The target was glutaredoxin from Clostridia.

Target sequence: MVEITVFGSGDSRGHEGCNCGCGHAHSMREAAEVLKKALLEKFGDQVSFRYVDVFSEDIMDFPDVMKVMNQYRLPLTVLNGEPRFHGGLSFDKISAAVAELLGVV

Starting antibody Fv, numbered sequentially along each chain: VH: QITLKESGPTLVKPTQTLTLTCTFSGFSLSAYNVIVSWIRQPPGKALEWLASILFANMKVNNPSLKSRLTVTKDTSKNQVVLTMTNMDPVDTATYYCARFDPGSSSGEDGGIWGQGTLVTVSS VL: DIQMTQSPSSLSTSVGDRVTITCRASQDVDDQLAWYQQKPGKAPKLLIYAADNLASGVASRFSGSGSGTDFTFTISSLQPEDVATYFCQQLWDLRLTFGQGTKLEIK

Predicted structure:
């Protein structure tokens, strides 16, 4: 199973260069929700997906991340504890990386 | 002015473990969310990324070298440490540390590099 | 992983000439691409960040363009001090990858 964690801001404030691939999302949370649905449809129970708003109580499960809130180019995609992509969300890139980790490519 | 300096042995025997330290000046590792990376360059060859450490001690390693690499951060000493096991003559290279700030608009996005240290792996 | 392919691998030209170097990424890296200059025995020096932004203190004869997978680096008028190896780097994937480099010489 591949654990997918996306750290982002639920703030509707725009981010420079945000290219979420969702087309209609106003926030990172909305973009991540579109991404979550697509990844779960493709991989089923082979993946888990969590969006963590760095300004929410969920960040308390990640105390080291709390120390550096607002100072990183979000969104950040982490696969099995390894940070992989930042500054945007791409279904195609995340899907390819997950497939590699599952051994299906 | 931010500077990085690599330190460690310049000669290592095959099979030994290499430990290199990157020391930062003019910048606090505890205060800023940046990427610190180790990158090497064999003589006359291309740069090869080894490993990075991010905020929250998140780490990413070059998968071809993953079993040999450990990167750690010591914020009290303002240092990042690379450990690379089972050294071989093909690992002879100049080793650099670099700081990348992908959120910066001042050009730091492309990184600030240390001067590098040549490590020779020889019997 | 994202592979970066530069062209040409080496180039010999005259002072005052326009120099063009290309970099192709195997996957879309948006604009997260940097260009470096490296002289022998020295660390890489940043020239261009985010595909087309000139780094602080870098001469205006250097420029970059492109987005996605195809990127171009240009020296508008080659100077003697520009003899170096030039390479690109993508920063979209945190498994950082670099072009193999282009050695630039003056005839």
């Amino acid at each position: 199973m591949v654990e997918i964690t996306v750290f982002g801001s639920g703030d509707s404030r725009g981010h420079e260069g945000c290219n979420c691939g969702c087309g209609h999302a106003h926030s990172m949370r909305e973009a991540a929700e579109v991404l979550k649905k697509a990844l779960l449809e493709k991989f089923g129970d082979q993946v888990s997906f969590r969006y963590v708003d760095v300004f929410s109580e969920d960040i308390m499960d990640f105390p080291d991340v709390m120390k550096v809130m607002n100072q990183y180019r979000l969104p950040l995609t982490v696969l099995n504890g390894e940070p992989r992509f930042h500054g945007g969300l791409s279904f195609d890139k995340i899907s390819a990386a997950v497939a590699e980790l599952l051994g299906v490519v | 002015q931010i500077t990085l300096k690599e330190s460690g042995p310049t000669l290592v025997k095959p099979t030994q473990t290499l430990t290199l330290t990157c020391t930062f000046s003019g910048f606090s590792l505890s205060a800023y969310n940046v990427i610190v990376s180790w990158i090497r360059q064999p003589p006359g060859k291309a740069l090869e990324w080894l490993a990075s450490i991010l905020f929250a001690n998140m780490k990413v390693n070059n998968p071809s070298l993953k079993s040999r690499l450990t990167v750690t951060k010591d914020t009290s000493k303002n240092q990042v440490v690379l450990t690379m096991t089972n050294m071989d003559p093909v690992d002879t290279a100049t080793y650099y540390c670099a700081r990348f700030d992908p959120g910066s608009s001042s050009g730091e996005d492309g990184g600030i590099w240390g001067q590098g240290t040549l490590v020779t792996v020889s019997s | 992983d994202i592979q970066m392919t530069q062209s040409p691998s080496s180039l010999s030209t005259s002072v005052g000439d326009r120099v063009t170097i290309t970099c192709r990424a195997s996957q879309d890296v948006d604009d997260q691409l940097a260009w470096y200059q490296q002289k022998p025995g020295k660390a890489p020096k940043l020239l261009i960040y985010a595909a087309d932004n000139l780094a602080s203190g870098v001469a205006s004869r250097f420029s970059g363009s492109g987005s996605g997978t195809d990127f171009t680096f240009t020296i508008s008028s080659l100077q003697p001090e520009d003899v170096a190896t030039y390479f690109c780097q993508q920063l979209w994937d945190l498994r950082l990858t670099f072009g193999q480099g282009t050695k630039l010489e003056i005839k």

All structures and effects come from a prediction model and may not reflect real binding.

## Light R95D

The light R95D mutant's predicted affinity for the target decreased. In the starting design, the first incumbent, light Arg95 formed a salt bridge with target Glu82 and lay against target Arg84 despite their like charges. The mutant could not be placed reliably, but aspartate presumably turned the attraction to Glu82 into repulsion.

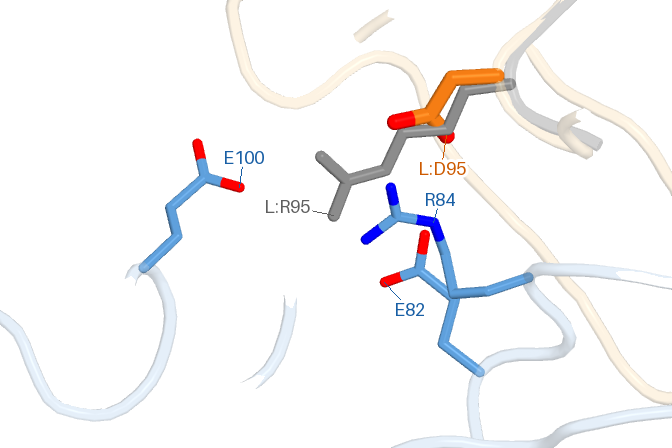
Light R95D overlaid on the incumbent's pose, with the old side chain in gray, the new one in orange, and target Glu82, Arg84 and Glu100 in blue. The close-ups each come from a single predicted structure, whose polar contacts are dashed; the discussion ignores those that don't recur across predictions.

## Heavy I35L

The heavy I35L mutant's modelled affinity stayed about level with the incumbent, which was retained. Heavy Ile35 had rested on target Tyr72, whereas leucine made no steady contact. Nearby, heavy Phe55 exchanged target Leu76 for Asp64, and heavy Leu54 and Ala56 lost some packing, apparently at little net cost.

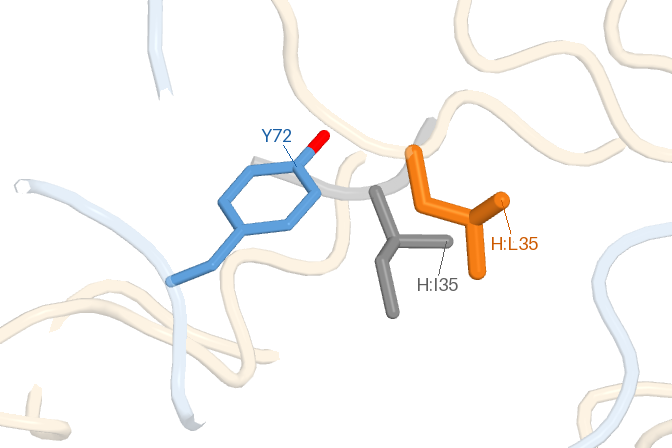
Heavy I35L beside target Tyr72.

## Heavy N33R

For heavy N33R, the predicted binding verdict was unfavorable. Heavy Asn33 had touched target Val68 and hydrogen-bonded through its backbone to target Gln71. Arginine gave no dependable pose; its length or positive charge may have suited this helical patch poorly.

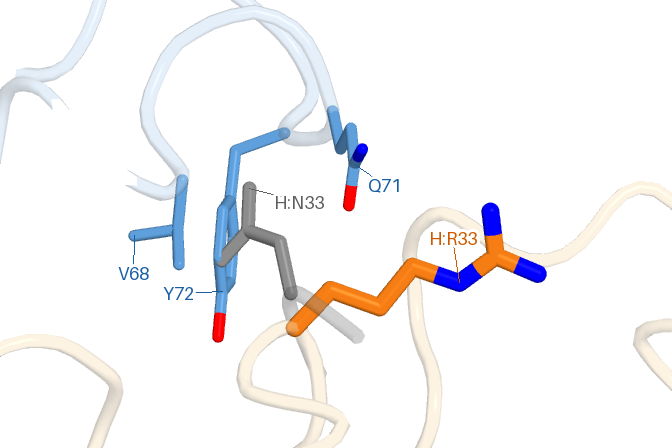
Heavy N33R with target Val68, Gln71 and Tyr72.

## Heavy V60K and P102W

With heavy V60K and P102W, the complex was predicted to form less readily. Heavy Val60 had contacted target Glu82 and Pro83, while heavy Pro102 lay against target His86 and made a backbone hydrogen bond to target Arg73. Either larger side chain could have crowded its site, but the pose was uncertain and their effects were inseparable.

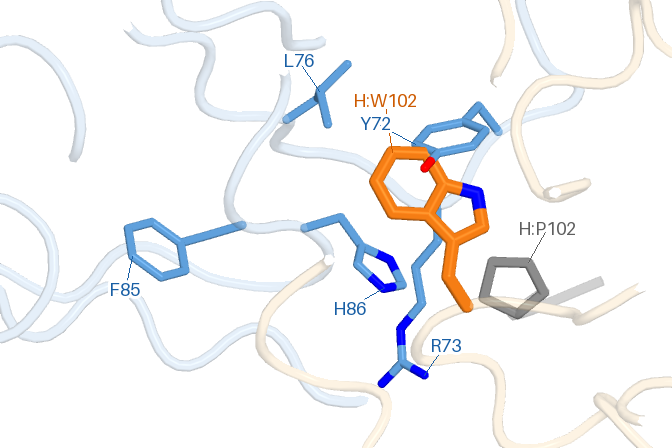
Heavy P102W overlaid on the incumbent's pose, near target Tyr72, Arg73 and His86.

## Light D93W

The computed effect of light D93W was unfavorable for binding. Light Asp93, in CDR-L3, had formed a salt bridge with target Arg84 and touched target Phe85. No reliable arrangement emerged for the mutant, suggesting that a bulky aromatic ring could not replace the charge pair.

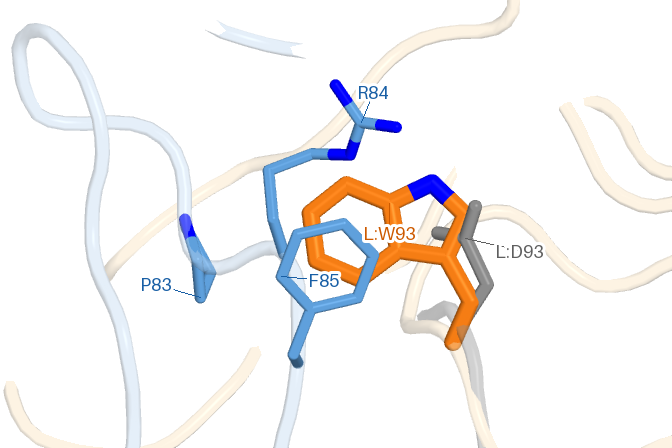
Light D93W overlaid on the incumbent's pose, with target Pro83, Arg84 and Phe85.

## Heavy P102Y

Predicted affinity decreased in the heavy P102Y mutant. Heavy Pro102 had linked CDR-H3 to target Arg73 and His86, whereas tyrosine left the complex poorly defined. Together with the earlier tryptophan mutant, this suggested that the site favored proline's compact shape or backbone constraint over a large ring.

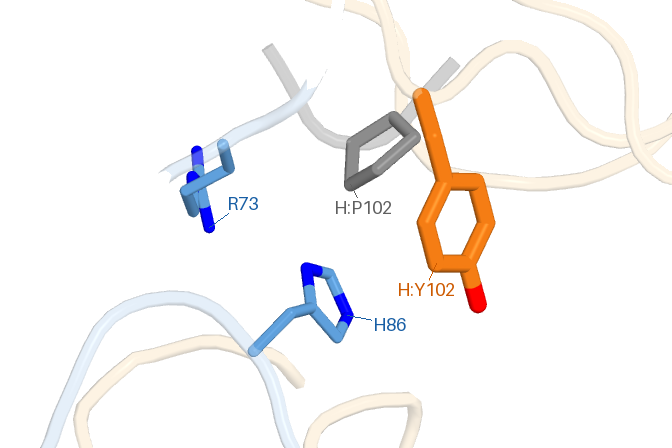
Heavy P102Y with target Arg73 and His86.

## Light D30S and Q32A

With light D30S and Q32A, expected affinity sank below that of the incumbent. Light Asp30 had no steady partner, but light Gln32 had hydrogen-bonded to target Arg73 and the backbone of target His86. Losing those bonds was a plausible cause, although neither mutation was isolated and the new contacts could not be assigned.

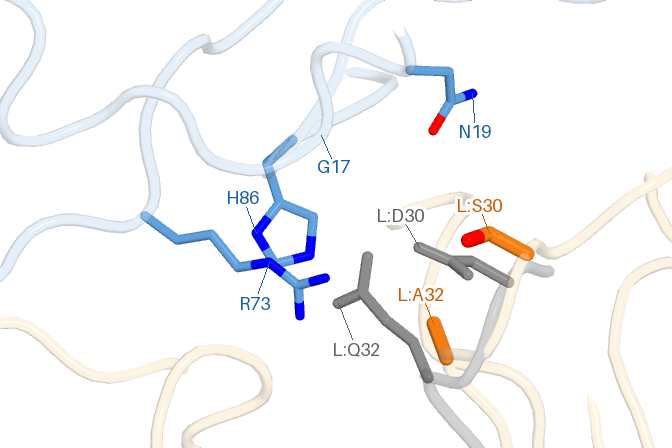
Light D30S and Q32A with target Gly17, Asn19, Arg73 and His86.

## Heavy F55R and K59Y

The modelled binding verdict on heavy F55R with K59Y was unfavorable. In CDR-H2, heavy Phe55 had covered target Val65, Val68, Tyr72 and Leu76, while heavy Lys59 only grazed target Gly81 to Pro83. The mutant had no trustworthy pose. Placing arginine's charge on a hydrophobic patch may have been costly, though the tyrosine could also have contributed.

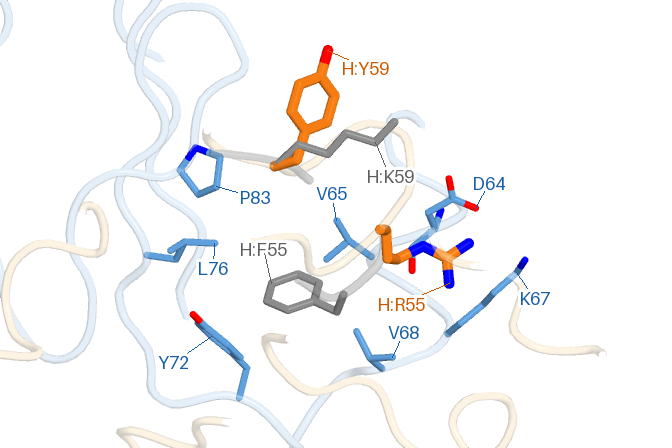
Heavy F55R and K59Y overlaid on the incumbent's pose, near target Val65, Val68, Tyr72, Leu76 and Pro83.

## Heavy F55W and light R95N

Upon heavy F55W and light R95N, the complex was expected to form less readily. Tryptophan enlarged the ring facing the target's hydrophobic patch, and asparagine removed the charge that had paired with target Glu82. Crowding, the missing salt bridge or both could have been responsible, but the geometry was too uncertain to tell.

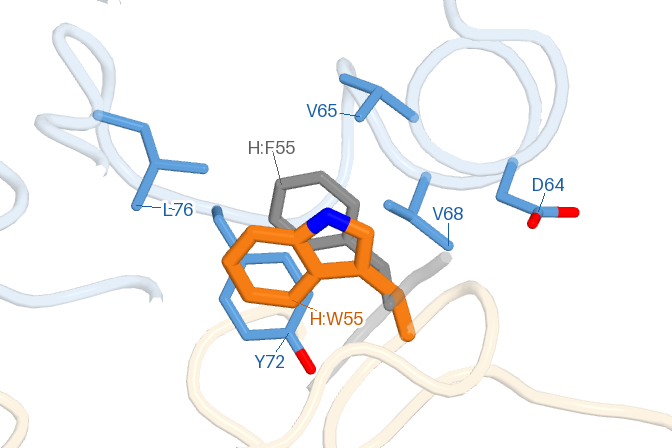
Heavy F55W with target Asp64, Val65, Val68, Tyr72 and Leu76.

## Light W92Y

The predicted effect of light W92Y was strongly favorable for binding. Light Trp92 had lain against target Phe85, Ser90 and Lys93. Tyrosine kept the Phe85 and Lys93 contacts, exchanged Ser90 for target Gly88, and hydrogen-bonded to the Gly88 backbone. Its own backbone also bonded to that of target His86.

The smaller ring probably fitted this glycine-containing loop more closely, reaching exposed backbone groups while preserving aromatic packing. This mutant became the incumbent.

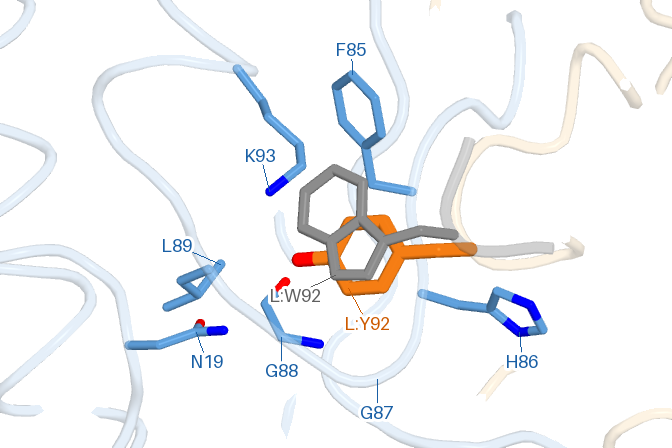
Light W92Y with target Phe85, His86, Gly88 and Lys93.

## Heavy N33E and light D30E

Computed affinity increased with heavy N33E and light D30E, and both were carried forward. In the incumbent, heavy Asn33 had only brushed target Gln71; glutamate met target Val68 and made a backbone hydrogen bond to Gln71. Light Asp30 had scarcely reached target Gly87, whereas glutamate lay against it and hydrogen-bonded to the backbone of target Gly88. Light Tyr92 also shifted its packing from Gly88 to Gly87. Greater reach may have helped at either site, but neither mutation could be credited alone.

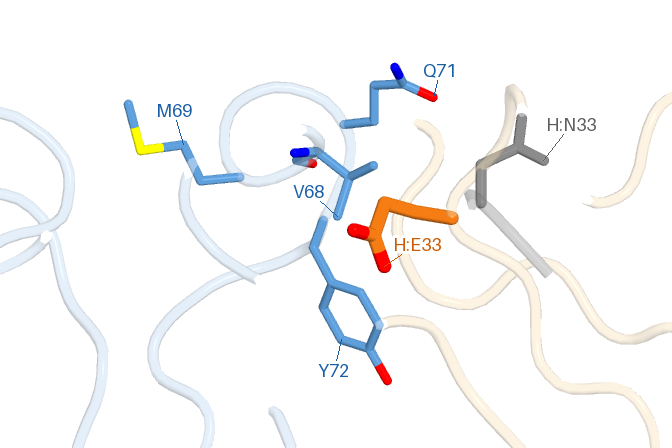
Heavy N33E with target Val68, Met69, Gln71 and Tyr72.

## Heavy M58W and light D93Q

With heavy M58W and light D93Q, predicted affinity fell far below that of the incumbent. Heavy Met58 had nestled against target Phe7, Val78 and Pro83, and light Asp93 had paired with target Arg84. The model settled on no clear binding mode. As with light D93W, loss of the salt bridge was a likely factor, and tryptophan may also have been too large for the methionine's site.

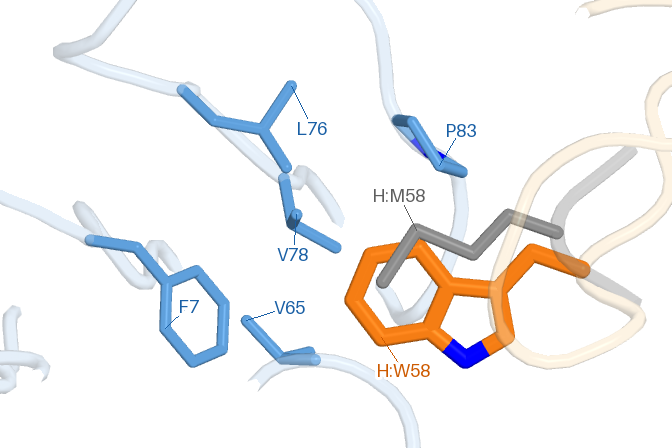
Heavy M58W with target Phe7, Val65, Leu76, Val78 and Pro83.

## Light Q32F

For light Q32F, the computed binding verdict was unfavorable. Light Gln32 had hydrogen-bonded to both the backbone and side chain of target His86. Phenylalanine contacted target Arg73, His86 and Gly87 but supplied neither bond, and light Arg95 lost its salt bridge to target Glu82. In keeping with the earlier alanine mutant, polar bonding appeared to matter more here than packing.

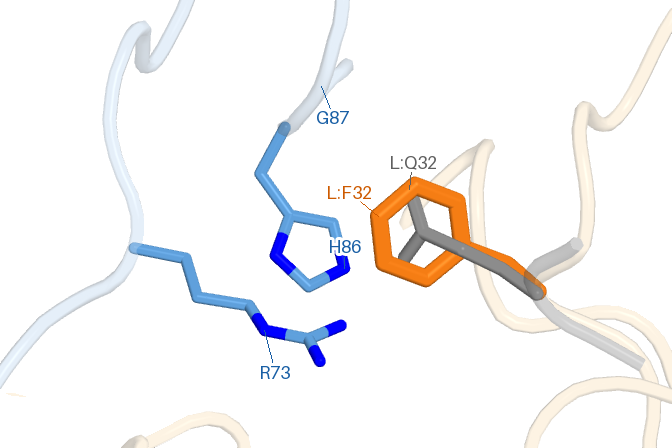
Light Q32F with target Arg73, His86 and Gly87.

## Heavy F55S

Upon heavy F55S, the complex was predicted to form more readily, and this mutant became the incumbent. Serine gave up the phenylalanine's contacts with target Val65, Val68, Tyr72 and Leu76 and only skimmed target Asp64. Around it, heavy Glu33 gained packing against target Lys67, heavy Ile35 against target Tyr72, and heavy Leu54 against target Val68. Heavy Ala56 and Met58 lost contact with target Asp64 and Phe7, respectively.

Removing the ring may have let its neighbors settle against the target helix, which arginine or tryptophan would presumably have hindered. The contacts alone did not fully explain the gain.

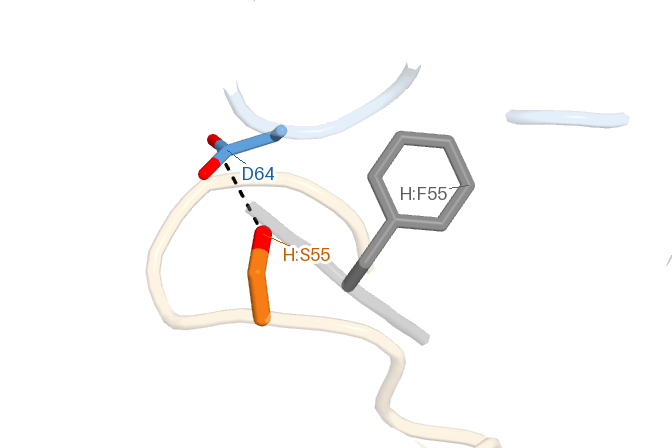
Heavy F55S near target Asp64, with the previous binder overlaid on the new pose.

## Heavy M58F

The modelled effect of heavy M58F was about neutral for binding, so methionine was retained. Heavy Met58 had contacted target Asp64, Val65 and Pro83. Phenylalanine kept these and added target Val68, Leu76 and Val78, while heavy Ser55 gained a hydrogen bond to the Asp64 backbone. The hydrophobic patch seemed to accommodate the ring, but why the added contacts brought no benefit was unclear.

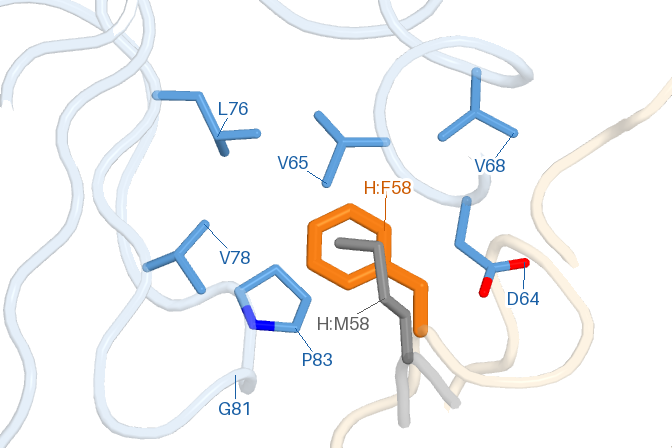
Heavy M58F with target Asp64, Val65, Val68, Leu76, Val78 and Pro83.

## Light E30H

The light E30H mutant's predicted affinity decreased sharply. In the incumbent, light Glu30 formed a salt bridge with target Arg73, lay against target Gly87 and hydrogen-bonded to the backbone of target Gly88. Histidine lost all of these and bonded to target Asn19 instead. Light Asp1 also lost its salt bridge to target Arg84, and contacts around target Lys93 rearranged. The glutamate had probably anchored CDR-L1 through both charge and reach, and it was kept.

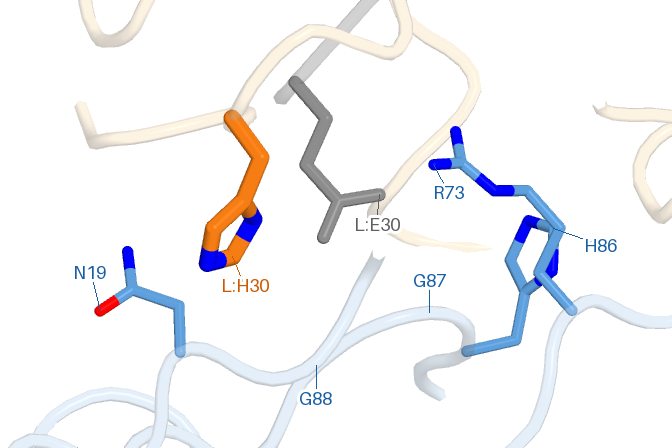
Light E30H with target Asn19, Arg73, Gly87 and Gly88.

## Final design and target preferences

The best design carried heavy N33E and F55S with light D30E and W92Y, and its predicted binding was far better than that of the start.

Final sequence: VH: QITLKESGPTLVKPTQTLTLTCTFSGFSLSAYEVIVSWIRQPPGKALEWLASILSANMKVNNPSLKSRLTVTKDTSKNQVVLTMTNMDPVDTATYYCARFDPGSSSGEDGGIWGQGTLVTVSS VL: DIQMTQSPSSLSTSVGDRVTITCRASQDVEDQLAWYQQKPGKAPKLLIYAADNLASGVASRFSGSGSGTDFTFTISSLQPEDVATYFCQQLYDLRLTFGQGTKLEIK

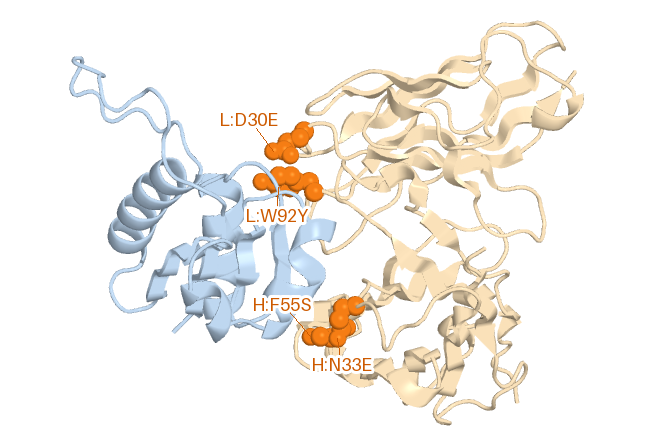
The final complex, with the target in pale blue, the binder in pale orange and the side chains that differ from the start as orange spheres.

The predictions favored a light chain that hydrogen-bonded along the target backbone from Arg84 to Gly88, using Tyr92, Gln32 and Glu30 together with the backbones of Leu91 and Leu94. They also favored acidic side chains opposite the target's arginines, with light Glu30 and Asp31 facing Arg73 and light Asp93 facing Arg84. Arginine was preferred at light position 95, where it paired with target Glu82 initially and Glu100 in the final design.

On the heavy chain, the favored design covered target Val68, Tyr72 and Pro83 with the medium-sized hydrophobic residues Ile35, Leu54, Met58 and Val60, and it tolerated leucine at 35 or phenylalanine at 58 when each was tried. Serine was preferred at heavy 55 and proline at heavy 102, while glutamate at heavy 33 was supported only as part of a pair.

Single mutants argued against arginine at heavy 33, tyrosine at heavy 102, histidine at light 30, phenylalanine at light 32, tryptophan at light 92 or 93, and aspartate at light 95. Overall, the predictions favored matched charges and hydrogen bonds to the target backbone over added aromatic bulk.